# Substitutions in a nanobody against a cyanobacterial acyltransferase

Target, an acyltransferase from Cyanobacteriota: MRYQISCPGLPLAVYREVAAHLRQVTGVKADLLPQTSQQFDYNQSQVGGLWIEYGETADKVERERVKQILSYYQNRYGAWEEDTSDGEPQLT

Starting nanobody binder, numbered sequentially along its chain: EVQLVESGGGLVQAGGSLRLFCAASGFTVGNAPMAWLRQAPGKRREWVALIRISGRTYYADSVKDRFTISRDNAKNTVSLQMNSLKPEDTAIYFCARISVISGDLWGQGTQVTVSS

Predicted complex (target, then binder):
């Protein structure tokens, strides 16, 4: 299951910082969402957001840590928007 | 306390229709992706439908064009309209919040039984 989030107007450097913090959590994968070929406006950001994925070793404690990290950045930069990928959700 | 409570399940004849409801408390349904999943006897749990925060919807191939997920922000509910029901649709149906921000949350489920 990959979660996808974005924050309007968030700088690329901050997205990279968030991803780096998330990757420090055991069993957590995270990276930036690249812009897709379906982009309709050349002035749009080159970063579409972040994806986050929990591995088998990420239990309740690790998931809570992820929420704490995301809350920290939400308080500084604005609310996260959750929109899943363009495909069907993958359930594990 | 945060919870989801499903209702509207029951017995229905094949070809019939049924509408499921999911009442949320402790959070707003419009602020997280919401889903319906199901589990048939002896089967693993499978997703059925998803509604994004934006309102965009997704469906499993097996239910596409027969089922419709919708959201009522005023009543704080999510619903699943199920038409042209088949015996293969027999399952326990679960409402879920799918959120990395707020955490995933599941209801207890409601039984749907489709007789031939």
């Amino acid at each position: 299951m990959r979660y996808q989030i974005s924050c309007p107007g968030l700088p690329l450097a901050v997205y990279r910082e968030v991803a780096a913090h998330l990757r420090q959590v055991t069993g957590v994968k995270a990276d930036l969402l690249p812009q897709t070929s379906q982009q309709f406006d050349y002035n749009q950001s080159q970063v579409g957001g972040l994806w986050i994925e929990y591995g088998e070793t990420a239990d309740k404690v690790e998931r809570e840590r992820v929420k704490q990290i995301l809350s920290y950045y939400q308080n500084r930069y604005g609310a996260w928007e959750e929109d899943t990928s363009d495909g069907e959700p993958q359930l594990t | 306390e945060v919870q989801l409570v499903e209702s509207g399940g029951g017995l229905v004849q094949a070809g019939g229709s049924l509408r499921l409801f999911c009442a949320a408390s402790g959070f707003t349904v419009g602020n997280a992706p919401m889903a319906w999943l199901r589990q048939a006897p002896g089967k693993r749990r499978e997703w059925v439908a998803l509604i994004r925060i934006s309102g965009r919807t997704y469906y499993a191939d097996s239910v596409k064009d027969r089922f419709t997920i919708s959201r009522d922000n005023a009543k704080n509910t999510v619903s699943l309209q199920m038409n042209s029901l088949k015996p293969e649709d027999t399952a326990i149906y679960f409402c879920a919040r799918i959120s990395v921000i707020s955490g995933d949350l599941w209801g207890q489920g409601t039984q749907v039984t489709v007789s031939s």

All structures and binding changes here are computer predictions, not laboratory measurements.

## Arg52→Lys

Does Arg52→Lys help or harm the binder's predicted binding?

Neither, really, so the starting sequence remains the working design. In CDR2, arginine lies along target Asp83, Thr84 and Ser85, forming a salt bridge to the first and hydrogen bonds to the others. Lysine keeps only the contact with target Asp83 and a bond to the Ser85 backbone, suggesting that arginine's fuller network is dispensable.

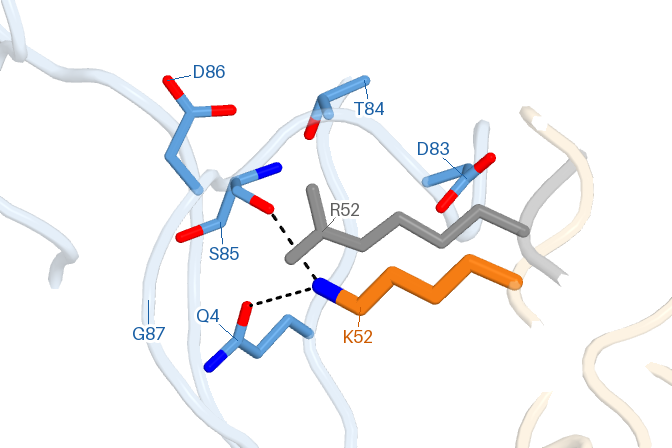
Arg52→Lys near target Asp83, Thr84 and Ser85, with the old side chain gray, the new one orange and target residues blue. Each close-up shows one of several predicted models, with close polar atoms joined by dashes; the text goes by what most predictions agree on, which may be fewer bonds.

## Arg52→Lys/Ile53→Val

Is the Arg52→Lys/Ile53→Val mutant predicted to bind more tightly than the working design?

Yes, and both substitutions are carried forward. Ile53 rested against target Glu82, whereas the smaller valine meets target Asp83 and hydrogen-bonds to it through its own backbone. Lys52 also touches that aspartate, without arginine's polar bonds. Since lysine alone changes little, the gain points to valine, which may let CDR2 settle closer.

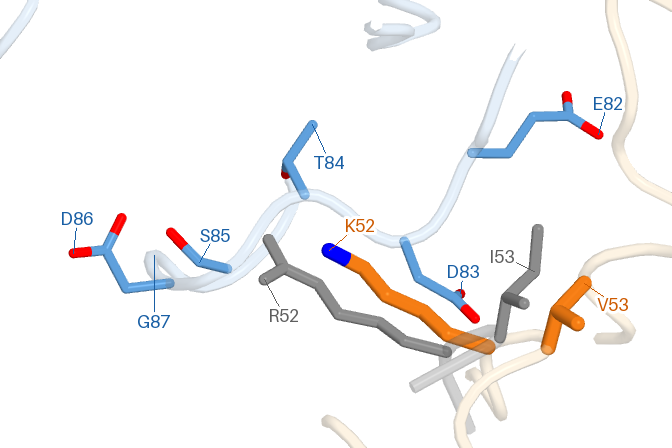
Arg52→Lys/Ile53→Val beside the target stretch from Glu82 to Gly87.

## Ala32→Ser

Does the modelled binder bind better with Ala32→Ser?

Yes, better, and serine joins the working design. This CDR1 alanine had no stable contact, while serine hydrogen-bonds to target Glu82. A small hydroxyl suits a carboxylate partner, and the new bond apparently outweighs binder Pro33 losing touch with the same glutamate.

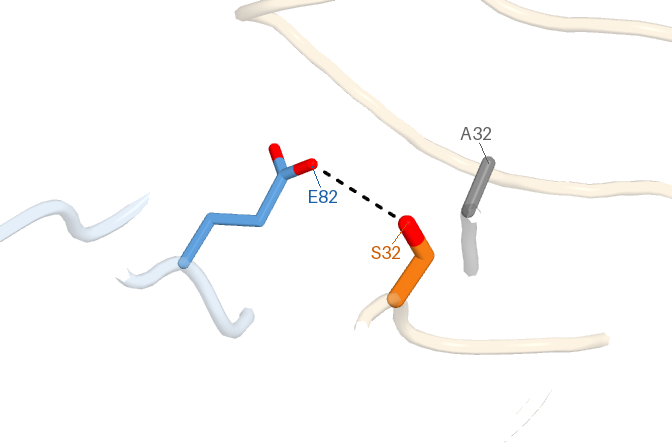
Ala32→Ser beside target Glu82.

## Pro33→Asp/Tyr58→Leu/Ile98→Val

Will Pro33→Asp/Tyr58→Leu/Ile98→Val let the binder engage the target more strongly?

No, predicted binding weakens, and the mutant is dropped. In CDR1, aspartate trades proline's packing against target Asp83 and Thr84 for a hydrogen bond to the threonine. In CDR2, leucine loses tyrosine's packing and hydrogen bond with target Asp86. In CDR3, valine keeps target Tyr3 and adds Met1. Salt bridges rearrange, and binder Ser32 loses its bond. Extra negative charge near an acidic stretch may hurt, but no single substitution can be blamed.

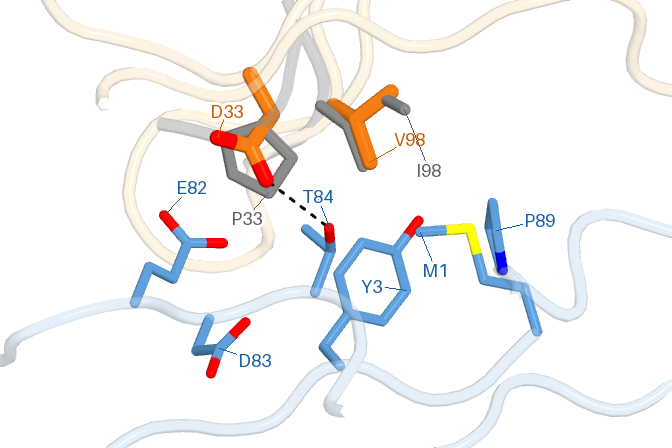
Ile98→Val and Pro33→Asp with target Met1, Tyr3, Asp83 and Thr84.

## Ser102→Ala

Put plainly, does Ser102→Ala help or harm?

It harms predicted binding, so serine stays. This CDR3 serine only grazes target Lys67, while alanine makes a backbone hydrogen bond to it. The contacts do not explain the decline.

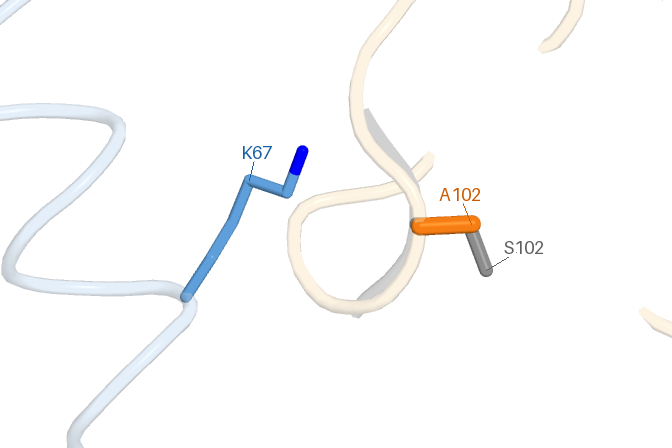
Ser102→Ala beside target Lys67.

## Lys52→Arg/Ile101→Leu

Does the Lys52→Arg/Ile101→Leu mutant hold the target more tightly than the working design?

No; computed binding is weaker, and neither substitution is kept. Arginine gains a salt bridge to target Asp83 and hydrogen bonds to Gln4 and Gly87, but gives up lysine's salt bridge to target Asp86 and bond to the Thr84 backbone. Binder Ser32 also loses its bond. In CDR3, leucine meets target Leu70, Trp80 and Glu82, as isoleucine does. Either the rearranged bonds or leucine's shape could be responsible.

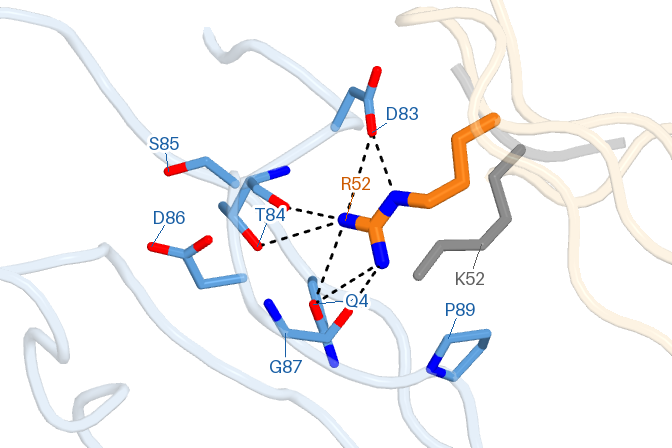
Lys52→Arg among target Gln4, Asp83, Thr84, Asp86 and Gly87.

## Asn31→Asp/Lys52→Tyr

Is binding expected to be better with Asn31→Asp/Lys52→Tyr?

No, far worse, and the working design stands. Asp31 loses asparagine's faint contact with target Glu82. Tyr52 still touches target Asp83 but lacks lysine's bonds to Thr84 and Asp86, while binder Pro33 changes partners and Ser32 loses its bond. Removing a positive charge and adding a negative one probably suits this acidic surface poorly.

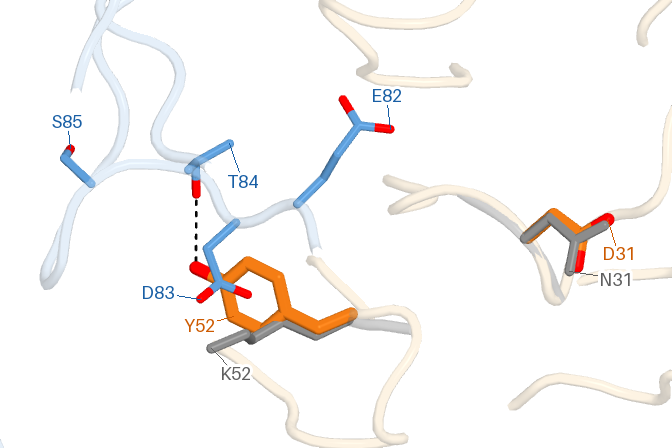
Lys52→Tyr and Asn31→Asp near target Glu82 to Ser85, with the old binder laid onto the new pose.

## Ala35→Leu/Val53→Arg

Will Ala35→Leu/Val53→Arg make the binder engage more strongly?

No, less strongly in the prediction, so both are discarded. Leucine, in CDR1, reaches target Pro89 and Leu91, where alanine had no lasting contact. Arginine swaps valine's packing against target Asp83 for a salt bridge to Glu81, keeping the backbone bond. However, binder Ser32 and Ser54 lose their hydrogen bonds to target Glu82 and Asp83, respectively. The added bulk may displace these neighbours.

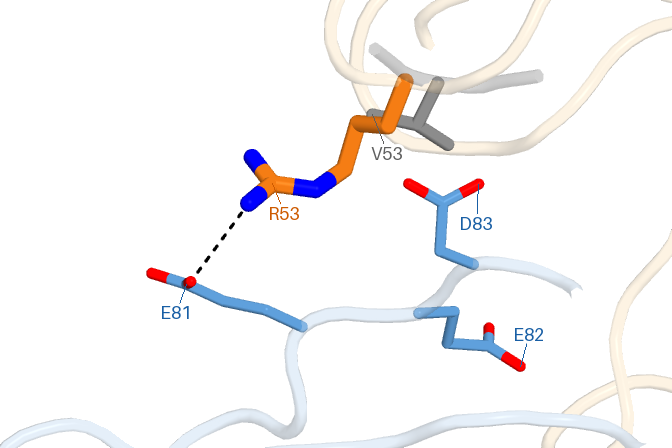
Val53→Arg beside target Glu81, Glu82 and Asp83.

## Ser54→Gly/Ile98→Leu/Ser102→Pro

Is Ser54→Gly/Ile98→Leu/Ser102→Pro helpful or harmful?

It greatly harms predicted binding and is not kept. In the working design, Ser54 bonds through its backbone to target Asp83, Ile98 leans on target Tyr3, and Ser102 brushes target Lys67. The mutant cannot be placed reliably, so its contacts are unknown. Glycine loosens a backbone and proline restricts it, which could reshape these loops.

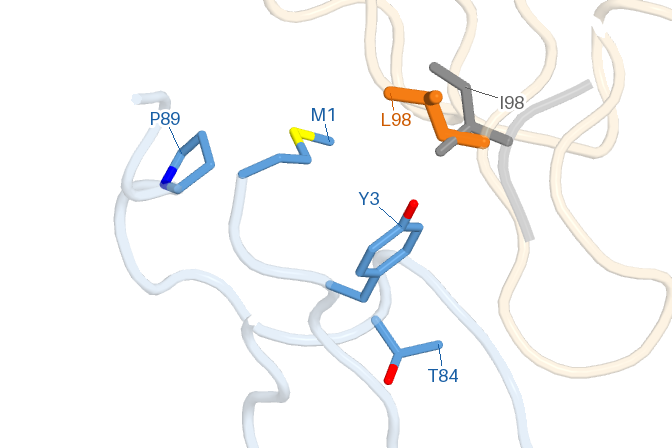
Ile98→Leu with target Met1, Tyr3, Thr84 and Pro89.

## Gly103→Ile/Asp104→Val

Compared with the working design, does Gly103→Ile/Asp104→Val bind more tightly?

No; predicted binding is much weaker, and the pair is dropped. In CDR3, Gly103 sits lightly against target Lys67, and Asp104 hydrogen-bonds to target Tyr3. Valine's side chain cannot make that bond, and isoleucine may strain the loop, but the mutant's modelled position is too uncertain to confirm either idea.

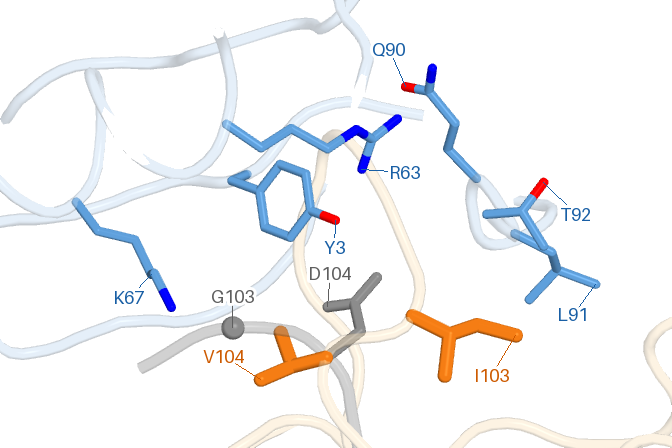
Gly103→Ile/Asp104→Val laid onto the earlier design's pose, near target Tyr3, Arg63 and Lys67.

## Ile98→Leu/Ser99→Asn/Asp104→Ser

Does the binder fare better with Ile98→Leu/Ser99→Asn/Asp104→Ser?

No, its computed binding is far worse, so CDR3 stays unchanged. Ile98 and Asp104 normally hold target Tyr3, while Ser99 hydrogen-bonds to target Glu82. Disturbing both anchors may be too much, although no trustworthy arrangement emerges to show what replaces them.

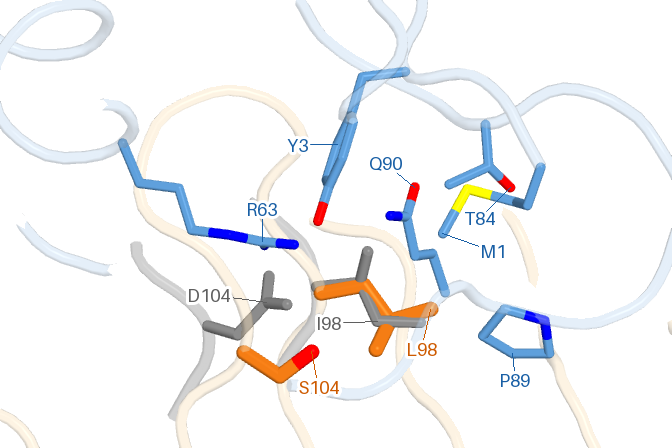
Ile98→Leu and Asp104→Ser laid onto the earlier design's pose, near target Met1, Tyr3 and Arg63.

## Arg56→Tyr

Will the binder engage more strongly with Arg56→Tyr?

No, about as strongly by prediction, and arginine stays. It only skims target Asp86, and tyrosine finds no consistent partner. This CDR2 position appears to contribute little here.

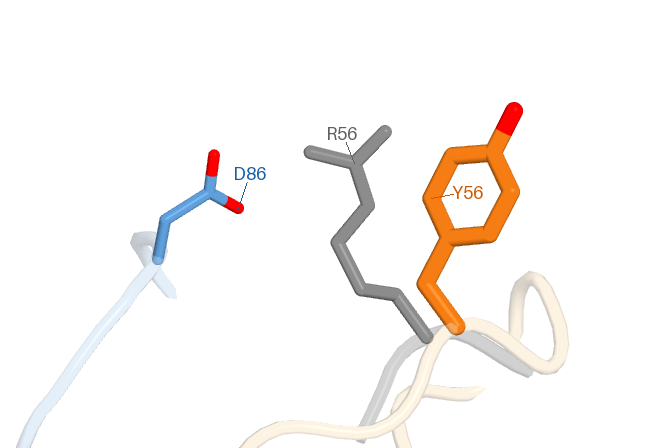
Arg56→Tyr near target Asp86.

## Asn31→Lys/Pro33→Val

Does Asn31→Lys/Pro33→Val help binding or harm it?

It harms modelled binding severely and is set aside. Lysine loses asparagine's slight touch on target Glu82, and valine keeps proline's contact with target Asp83 but not Thr84. Binder Ser32 and Val53 lose their hydrogen bonds, and Lys52 its salt bridge. Proline's rigid ring may help align these neighbours, though this pair does not isolate its role.

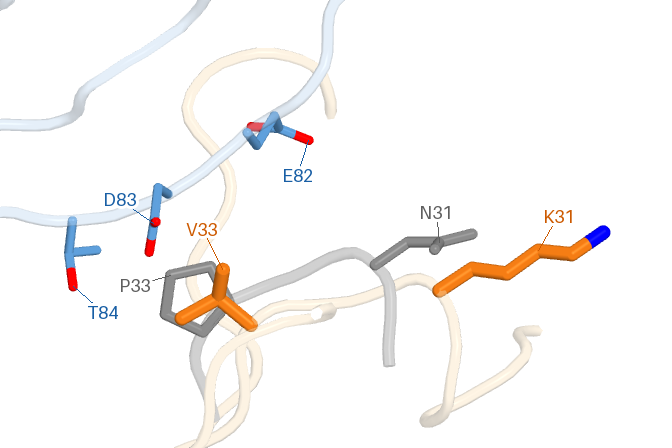
Asn31→Lys/Pro33→Val beside target Glu82, Asp83 and Thr84.

## Ser32→Arg/Val53→Leu/Ser99→Leu

Is Ser32→Arg/Val53→Leu/Ser99→Leu a tighter binder than the working design?

No; it is predicted to be far weaker and is discarded. Both serines hydrogen-bond to target Glu82, and Val53 fits against target Asp83. The replacements remove both hydroxyls and plausibly crowd the site, but where this mutant would sit is unresolved.

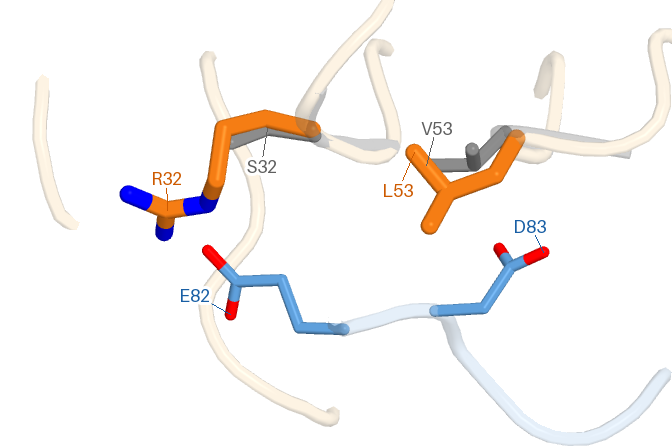
Val53→Leu and Ser32→Arg laid onto the earlier design's pose, beside target Glu82 and Asp83.

## Thr28→Pro/Asn31→Lys/Tyr58→Phe

Does the nanobody bind better with Thr28→Pro/Asn31→Lys/Tyr58→Phe?

Yes, predicted binding improves, and all three enter the working design. Position 28 still has no stable target contact, and Lys31 grazes target Glu82 as asparagine did. Phenylalanine loses tyrosine's hydrogen bond to target Asp86 but lies against both Asp86 and Gly87. Ring packing or a stiffer CDR1 could contribute; the contacts do not settle it. Lysine's presence here hints that Pro33→Val drove the earlier decline of Asn31→Lys/Pro33→Val.

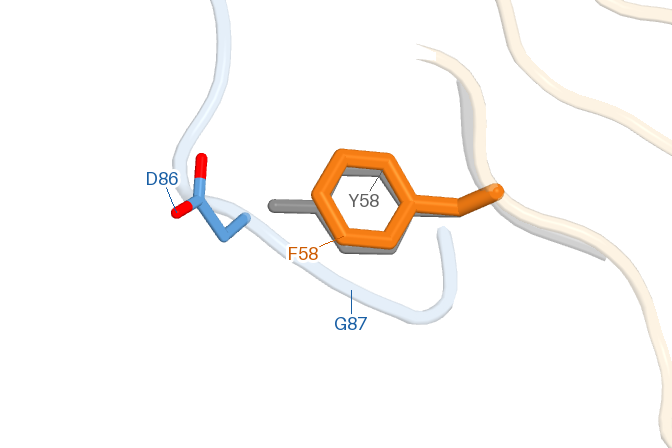
Tyr58→Phe beside target Asp86 and Gly87.

## Pro33→Asn/Ser54→Arg

Will Pro33→Asn/Ser54→Arg let the binder grip more strongly?

No, much less strongly in the prediction, and neither is kept. Proline's packing against target Asp83 and Thr84 gives way to glancing contacts with Glu82 and Asp83. Arginine forms a salt bridge to target Glu81 but loses serine's backbone bond to Asp83. Binder Ser32 again loses its bond, suggesting a disturbed fit across both loops.

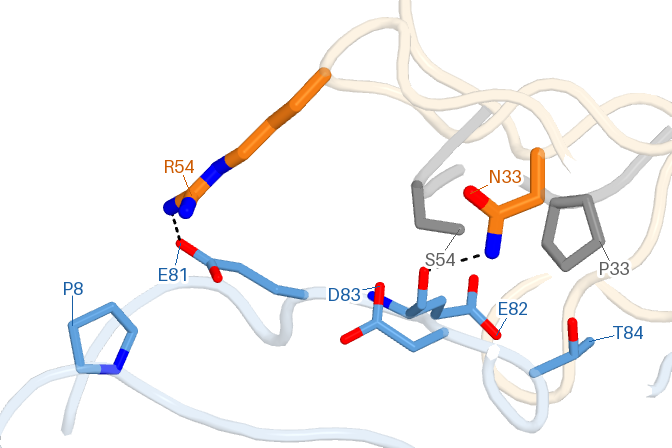
Pro33→Asn/Ser54→Arg near target Glu81 to Thr84.

## What does this target want from a binder?

The best design combines Thr28→Pro/Asn31→Lys/Ala32→Ser/Arg52→Lys/Ile53→Val/Tyr58→Phe. It is predicted to bind far better than the start, with a confidently modelled interface.

Its sequence: EVQLVESGGGLVQAGGSLRLFCAASGFPVGKSPMAWLRQAPGKRREWVALIKVSGRTFYADSVKDRFTISRDNAKNTVSLQMNSLKPEDTAIYFCARISVISGDLWGQGTQVTVSS

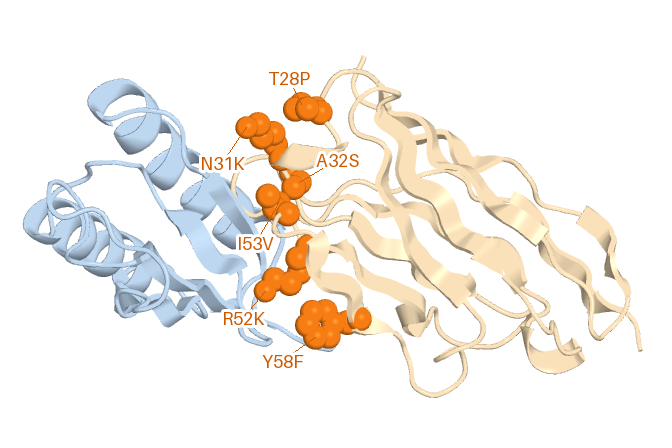
The final complex, with the target pale blue, the binder pale orange and side chains that differ from the start as orange spheres.

The predictions favor compact residues along the target's acidic Glu82 to Asp86 stretch. Binder Ser32 and Ser99 hydrogen-bond to target Glu82, the Val53 and Ser54 backbones bond to target Asp83, and Pro33 fits against target Asp83 and Thr84. Target Asp86 is met by the binder's positive Lys52 and aromatic Phe58, and by the seemingly less important Arg56.

They also favor preserving CDR3. Its hydrophobic Ile98, Val100 and Ile101 cover target Met1, Tyr3, Ile52, Tyr54, Leu70 and Trp80, while Asp104 bonds to target Tyr3, and serine is preferred to alanine at 102. Framework Leu37, Trp47 and Trp106 meet the target's tail, though their importance is untested.

The mutants predicted to bind worse mostly combine substitutions, so the warnings are tentative: avoid replacing Pro33, adding negative charge to CDR1, putting arginine at binder positions 32, 53 or 54, or reworking CDR3. Extra contacts alone are no guarantee, since every mutant seen to lose the bond from binder Ser32 to target Glu82 has weaker predicted binding, even when it gains a salt bridge.